User: The target is acylphosphatase from Spirochaetales: MDEKNPLKAVHCKIFGIVQGVGFRYSAQAEARRLGLVGWVRNCSDGSVELYAEGSSAQLRQLVVWLHHGPPGAEVERVETKDAKPAGTFQRFSIT

The starting nanobody is: QVQLQESGGGLVQPGGSLRLSCAASGFAVIDNVMSWVRQAPGEGREWVSYIFAGSTLTYYARSVKGRFTIARDNVKNTLYLLMDSLKSDDTAVYYCARISFEPTHFIASLHWGQGTQVTVSS

Predicted structure:
Amino acid sequence: MDEKNPLKAVHCKIFGIVQGVGFRYSAQAEARRLGLVGWVRNCSDGSVELYAEGSSAQLRQLVVWLHHGPPGAEVERVETKDAKPAGTFQRFSIT
Amino acid sequence: QVQLQESGGGLVQPGGSLRLSCAASGFAVIDNVMSWVRQAPGEGREWVSYIFAGSTLTYYARSVKGRFTIARDNVKNTLYLLMDSLKSDDTAVYYCARISFEPTHFIASLHWGQGTQVTVSS
Repeated sequence: MDEKNPLKAVHCKIFGIVQGVGFRYSAQAEARRLGLVGWVRNCSDGSVELYAEGSSAQLRQLVVWLHHGPPGAEVERVETKDAKPAGTFQRFSIT
Repeated sequence: QVQLQESGGGLVQPGGSLRLSCAASGFAVIDNVMSWVRQAPGEGREWVSYIFAGSTLTYYARSVKGRFTIARDNVKNTLYLLMDSLKSDDTAVYYCARISFEPTHFIASLHWGQGTQVTVSS
């Protein structure tokens, strides 16, 4: 909300054994804990896709978490891409 | 060249203690997210602990919280994992890992050490 913590956004794709292991629910909980808004979804190729908006520091903490996910996940790779924040999200949703 | 060298593993009895070390070169441990990751035979990797760049903020997996402590020595450029109250379930190869971000971006690079074996057995 202020200039020293400008709104940033990141788009991520998470590969590995990441579907069917509670990844989306855990990502929502982690994003909520970090005060981030956005969404997470399963992709047809077996990956998980995530978009988040918030402070740079909180986004980096989320990206670190994505490398391990919940117990039972086997994350092989996390692809990240800077994104332009839309500024319209009010919560972090599973879609 | 980024290098991570783990040491301090070994055979220990249940209830015992060990201190793992990870000597880092090519970067400063204070400037990076540093982590310990373990892998038991036939199992997936478990991210045991993190310590975040430039801060004392830490994370621990539930399986080790209260028993393990991550720490760094910025003078020796070394990461430590202090392990107490060891259990047979802690038997694994322990890896030191670095997660680094590109400046001003969210692109992260992951670098691993070669690992050190910890065996908890009576």

Where does it sit?

Model: It lies against the target's helical stretch from S56 to H68 and reaches strand residues including K8, V10, T80 and D82. Numbering is sequential along each chain, not an antibody scheme. Every structure and binding effect here is a computational prediction rather than a measurement. Each round is compared with the parent sequence, the best design so far.

User: What does F101Y do in the binder's CDR3?

Model: F101 rests against the target's R60, V63 and V64. With tyrosine, predicted binding is greatly reduced, and no reliable pose emerges. The added hydroxyl may be hard to accommodate on this largely nonpolar patch.

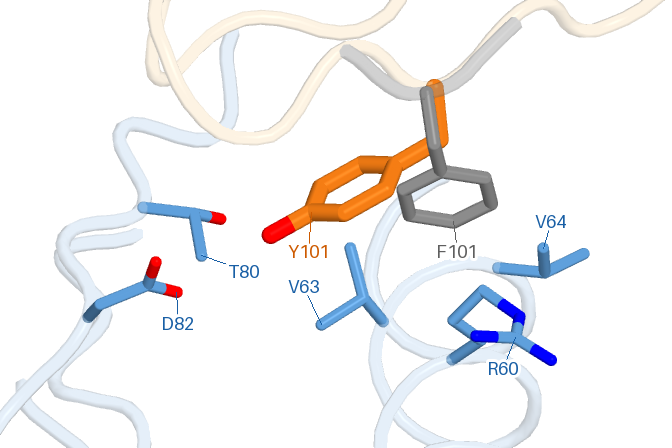
F101Y, with the old side chain gray, the new one orange, and target residues R60, V63, V64, T80 and D82 blue. In every panel, a dashed line is a polar contact in that particular model; the text counts only contacts that most of the models share.

User: And L110E, in the same loop?

Model: L110 only grazes the target's H67. The mutation is computed to be unfavorable. The variant's placement is uncertain, and so light a contact doesn't explain the loss.

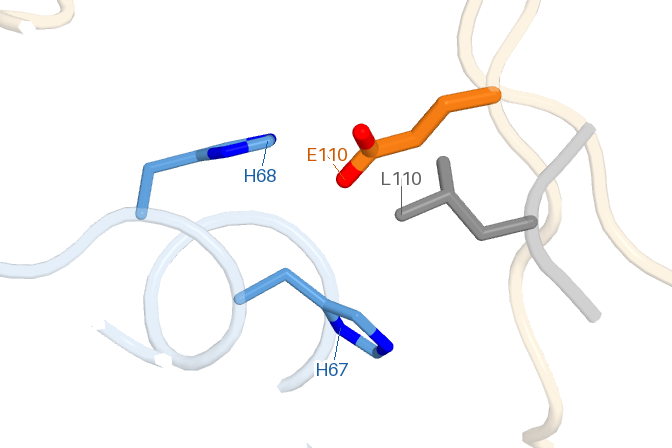
L110E beside target residues H67 and H68.

User: What about F52G in CDR2?

Model: F52 lies against the target's Q61 and V64. Predicted binding is essentially unchanged. Glycine makes no lasting contact, while the binder's S35 gains a hydrogen bond to target H68, which may offset the missing ring. The parent sequence keeps F52.

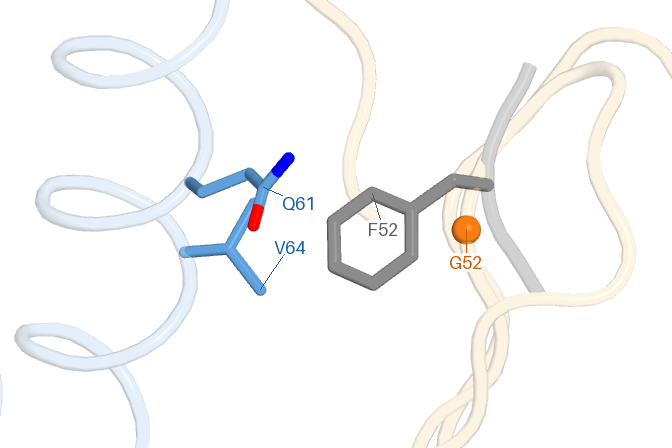
F52G with target residues Q61 and V64.

User: How does nearby Y50R fare?

Model: Y50 contacts the target's V64. Arginine is computed to be strongly unfavorable, leaving no dependable model of the complex. A charged side chain is probably a poor substitute for a ring against valine.

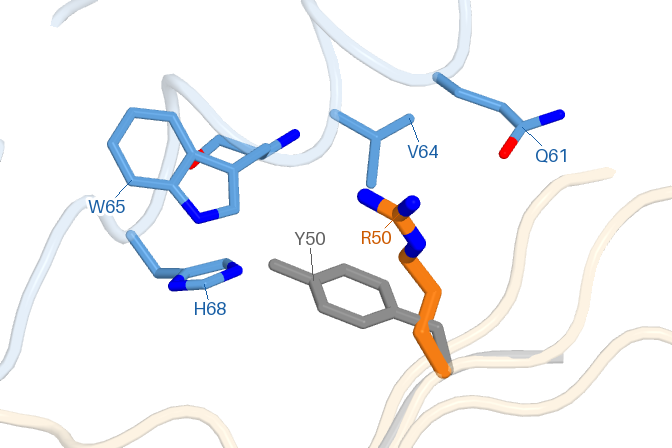
Y50R laid onto the parent's pose, with target residues Q61, V64, W65 and H68.

User: What happens with A108L in CDR3?

Model: A108 brushes the target's V63, H67 and T80. Leucine reduces predicted binding. Its contacts can't be assigned reliably, but there may be too little room for a larger side chain.

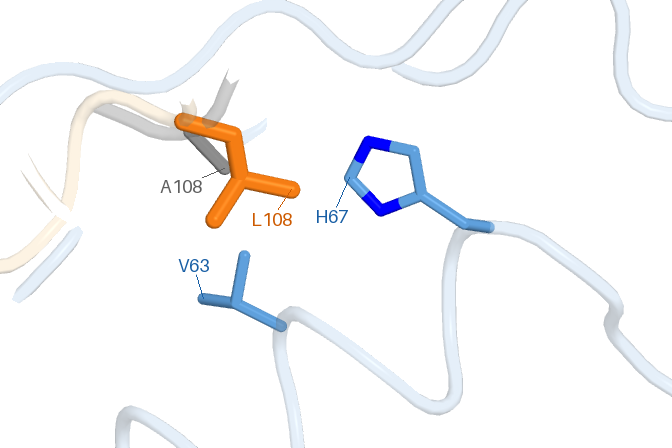
A108L near target residues V63 and H67.

User: And F106W?

Model: F106, also in CDR3, nestles among the target's K8, V10, S56, L59 and R60, with backbone hydrogen bonds to T80 and D82. Predicted binding is sharply reduced with tryptophan. The pose is uncertain, though the double ring plausibly crowds this space between helix and strands.

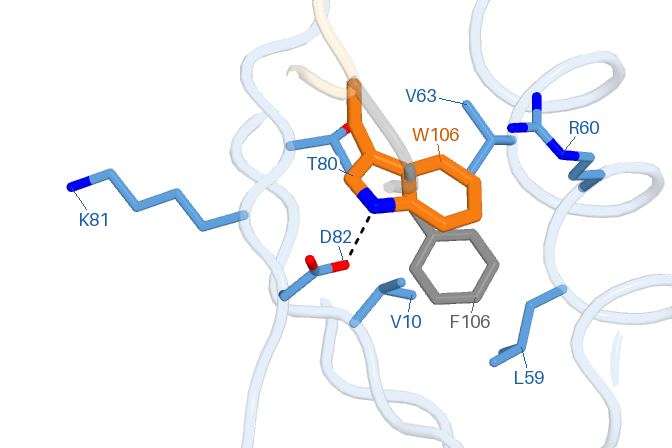
F106W among target residues including V10, L59, R60, T80 and D82.

User: What does H105S do next door?

Model: H105 leans on the target's D82 and hydrogen-bonds to it, and also makes a backbone hydrogen bond to R60. Predicted binding is improved, so H105S enters the parent sequence. Serine keeps the R60 bond and gives up the D82 contacts, while the binder's P103 gains a backbone hydrogen bond to R60. A smaller residue may let the loop settle more comfortably.

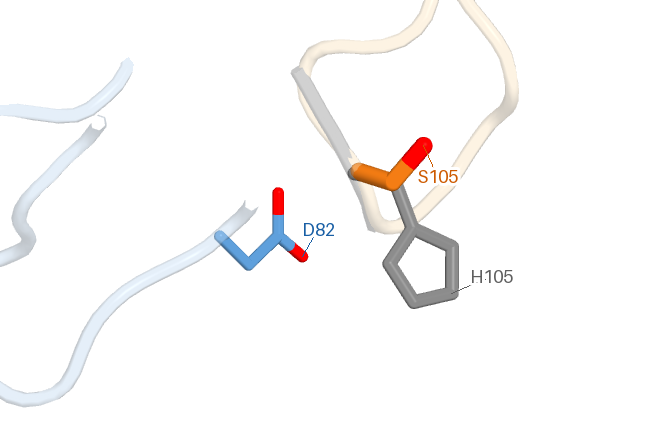
H105S beside target residue D82.

User: On that parent, what about F106R?

Model: This replaces the ring lying among the target's V10, L59 and their neighbors. The mutation is computed to be highly unfavorable, and the binder can't be placed with confidence. Arginine would likely bring a long, positive side chain into a nonpolar spot already flanked by the target's positive K8 and R60.

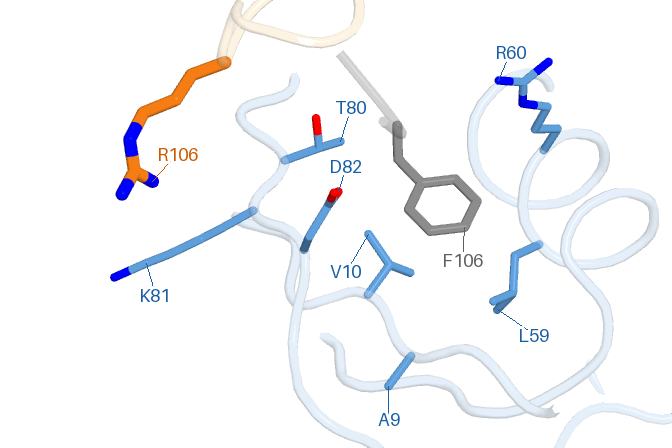
F106R laid onto the parent's pose, with target residues including V10, L59, R60 and D82.

User: How about F101E?

Model: The phenylalanine covers the target's R60, V63 and V64. Glutamate greatly reduces predicted binding, with no trustworthy pose. Although it could in principle pair with R60, burying a charge against the valines probably costs more than that would return.

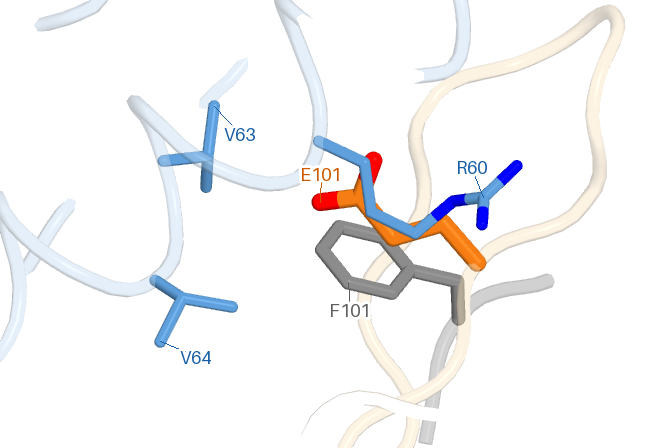
F101E with target residues R60, V63 and V64.

User: What does the round with F106Y show?

Model: F106 spans the gap from the target's K8 and V10 to S56, L59 and R60. Tyrosine is computed to be very unfavorable. Its contacts are unresolved, but the hydroxyl adds length and polarity where neither seems to fit.

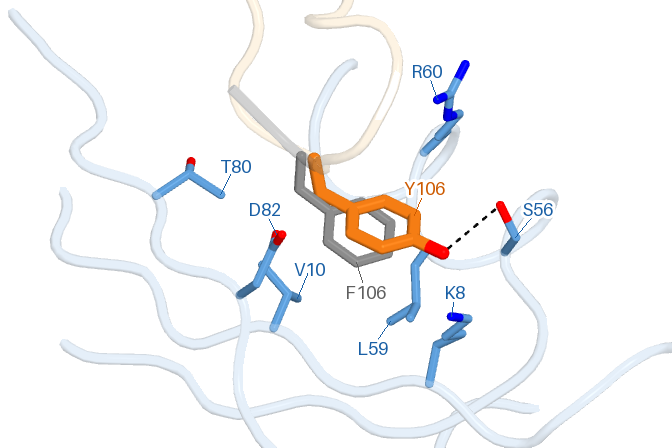
F106Y among target residues including K8, V10, S56, L59 and R60.

User: And F101Y, now with S105 in place?

Model: F101 still meets the target's R60, V63 and V64. Predicted binding is again greatly reduced, without a credible pose. The apparent intolerance of a hydroxyl holds with either histidine or serine at binder position 105.

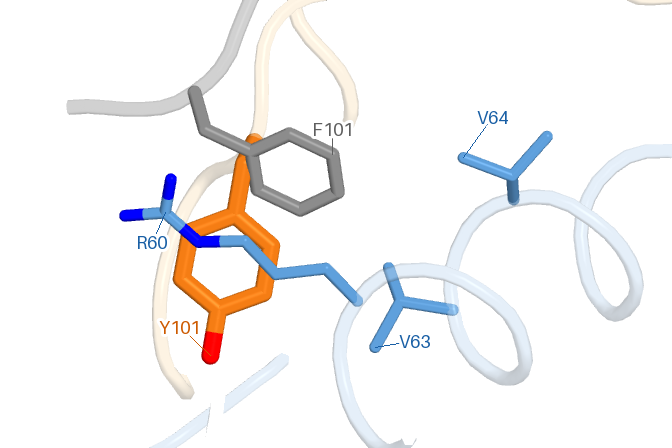
F101Y laid onto the parent's pose, with target residues R60, V63 and V64.

User: What about F106L?

Model: The ring being replaced touches the target's K8, V10, S56, L59 and R60. Predicted binding is greatly improved, and F106L joins H105S in the parent sequence.

Leucine's side chain contacts narrow to V10 and L59, and the backbone hydrogen bonds to T80 and D82 remain. Elsewhere, binder S105 gains a hydrogen bond to target D82, binder A108 a backbone hydrogen bond to target T80, and binder R45 a salt bridge with target E76. Binder P103 loses its bond to R60. A compact nonpolar residue probably fits better than the rings or arginine, letting the loop lie closer to the strand.

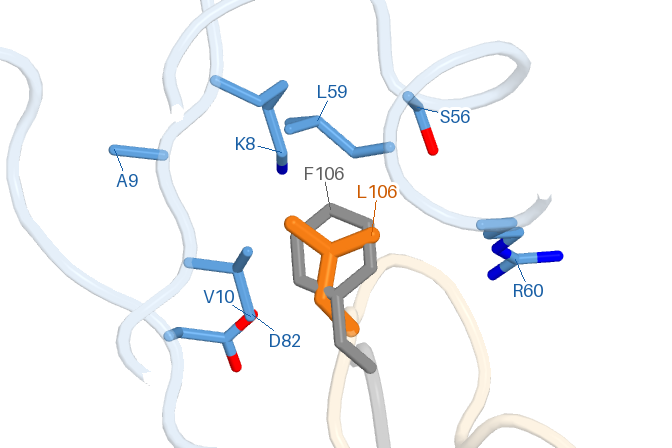
F106L among target residues including K8, V10, S56, L59 and R60.

User: How does T104D fare in that loop?

Model: T104 has only glancing contact with the target's K8 and R60. Aspartate is computed to be favorable and is carried forward. Its contact with those residues stays marginal, while binder L106 now reaches R60 and the salt bridge from binder R45 to target E76 disappears. Attraction to the positive K8 and R60 may help, though the contacts don't establish a cause.

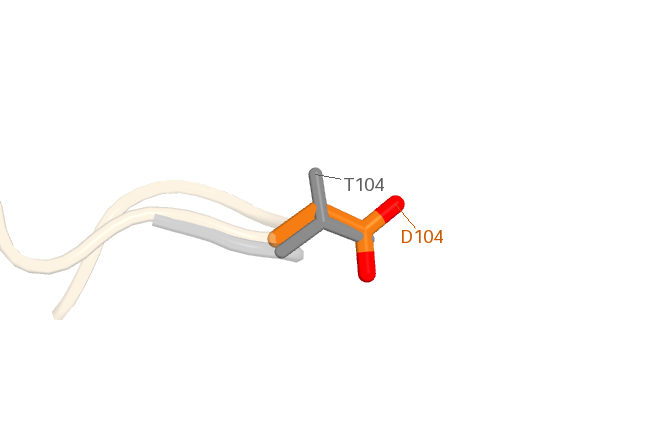
T104D, with no target residue close enough to be drawn.

User: And F101I?

Model: F101 sits on the target's R60, V63 and V64. With isoleucine, predicted binding is severely reduced, and no clear pose results. Being nonpolar is apparently not enough here, and the reach and flat shape of the ring probably matter too.

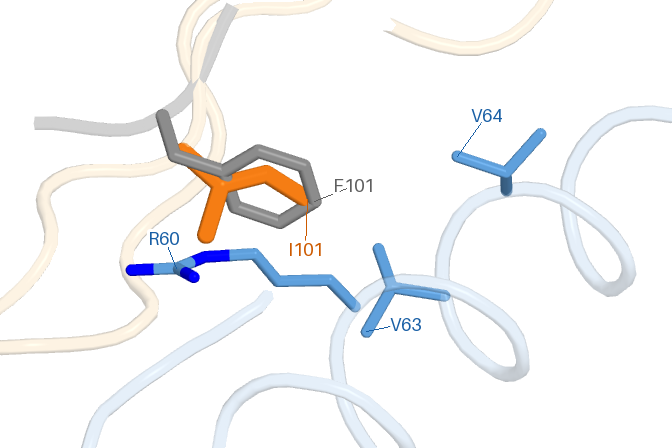
F101I with target residues R60, V63 and V64.

User: What does Y59F do in the binder's CDR2?

Model: Y59 rests against the target's H68. The mutation leaves predicted binding about unchanged, so the parent sequence keeps tyrosine. Phenylalanine makes the same contact, suggesting that the hydroxyl contributes little.

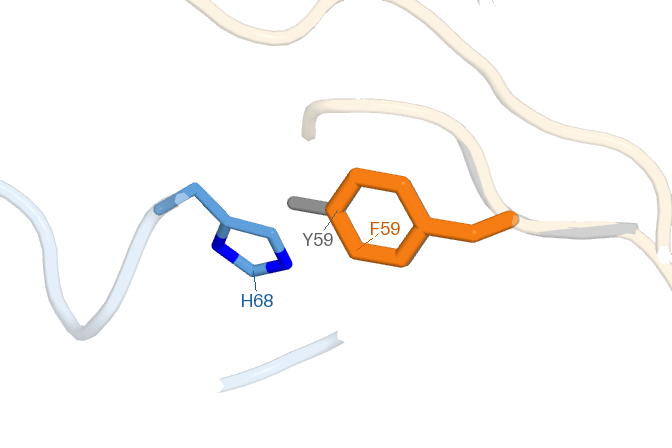
Y59F beside target residue H68.

User: What about F101D?

Model: This takes away the ring facing the target's R60, V63 and V64. It is computed to be strongly unfavorable, and the complex can't be modelled reliably. Like glutamate, aspartate presumably sacrifices nonpolar contact while putting a charge beside the valines.

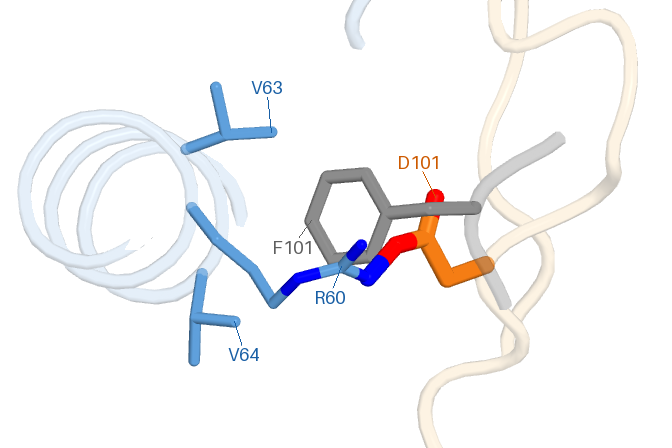
F101D with target residues R60, V63 and V64.

User: Which design ranks highest overall?

Model: T104D+H105S+F106L, whose predicted binding is greatly improved over the start. Its sequence is: QVQLQESGGGLVQPGGSLRLSCAASGFAVIDNVMSWVRQAPGEGREWVSYIFAGSTLTYYARSVKGRFTIARDNVKNTLYLLMDSLKSDDTAVYYCARISFEPDSLIASLHWGQGTQVTVSS

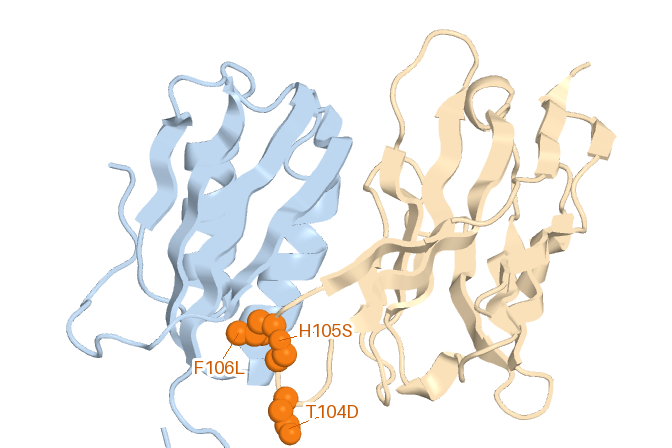
The whole final complex, with the target pale blue, the binder pale orange and the side chains that differ from the start as orange spheres.

User: What does this target want from a binder?

Model: The predictions favor nonpolar cover over the helix and hydrogen bonds along the neighboring strand. In the confidently modelled final complex, the binder's V33, Y50, F52, I99 and F101 surround target V64, and its W47, Y50 and Y59 meet target H68. Binder S105, L106 and A108 tie CDR3 to the strand carrying T80 and D82.

On the binder, the predictions favor phenylalanine at 101 over tyrosine, isoleucine or either acid, and tyrosine over arginine at 50. At 106 they favor compact, nonpolar leucine over phenylalanine, and strongly disfavor tryptophan, tyrosine and arginine. Small, polar serine suits 105, and acidic aspartate suits 104. The ring at 52 and the hydroxyl at 59 each appear dispensable. Predicted binding is best served by keeping 108 small, avoiding glutamate at 110, and keeping charge away from the target's V10, L59, V63 and V64.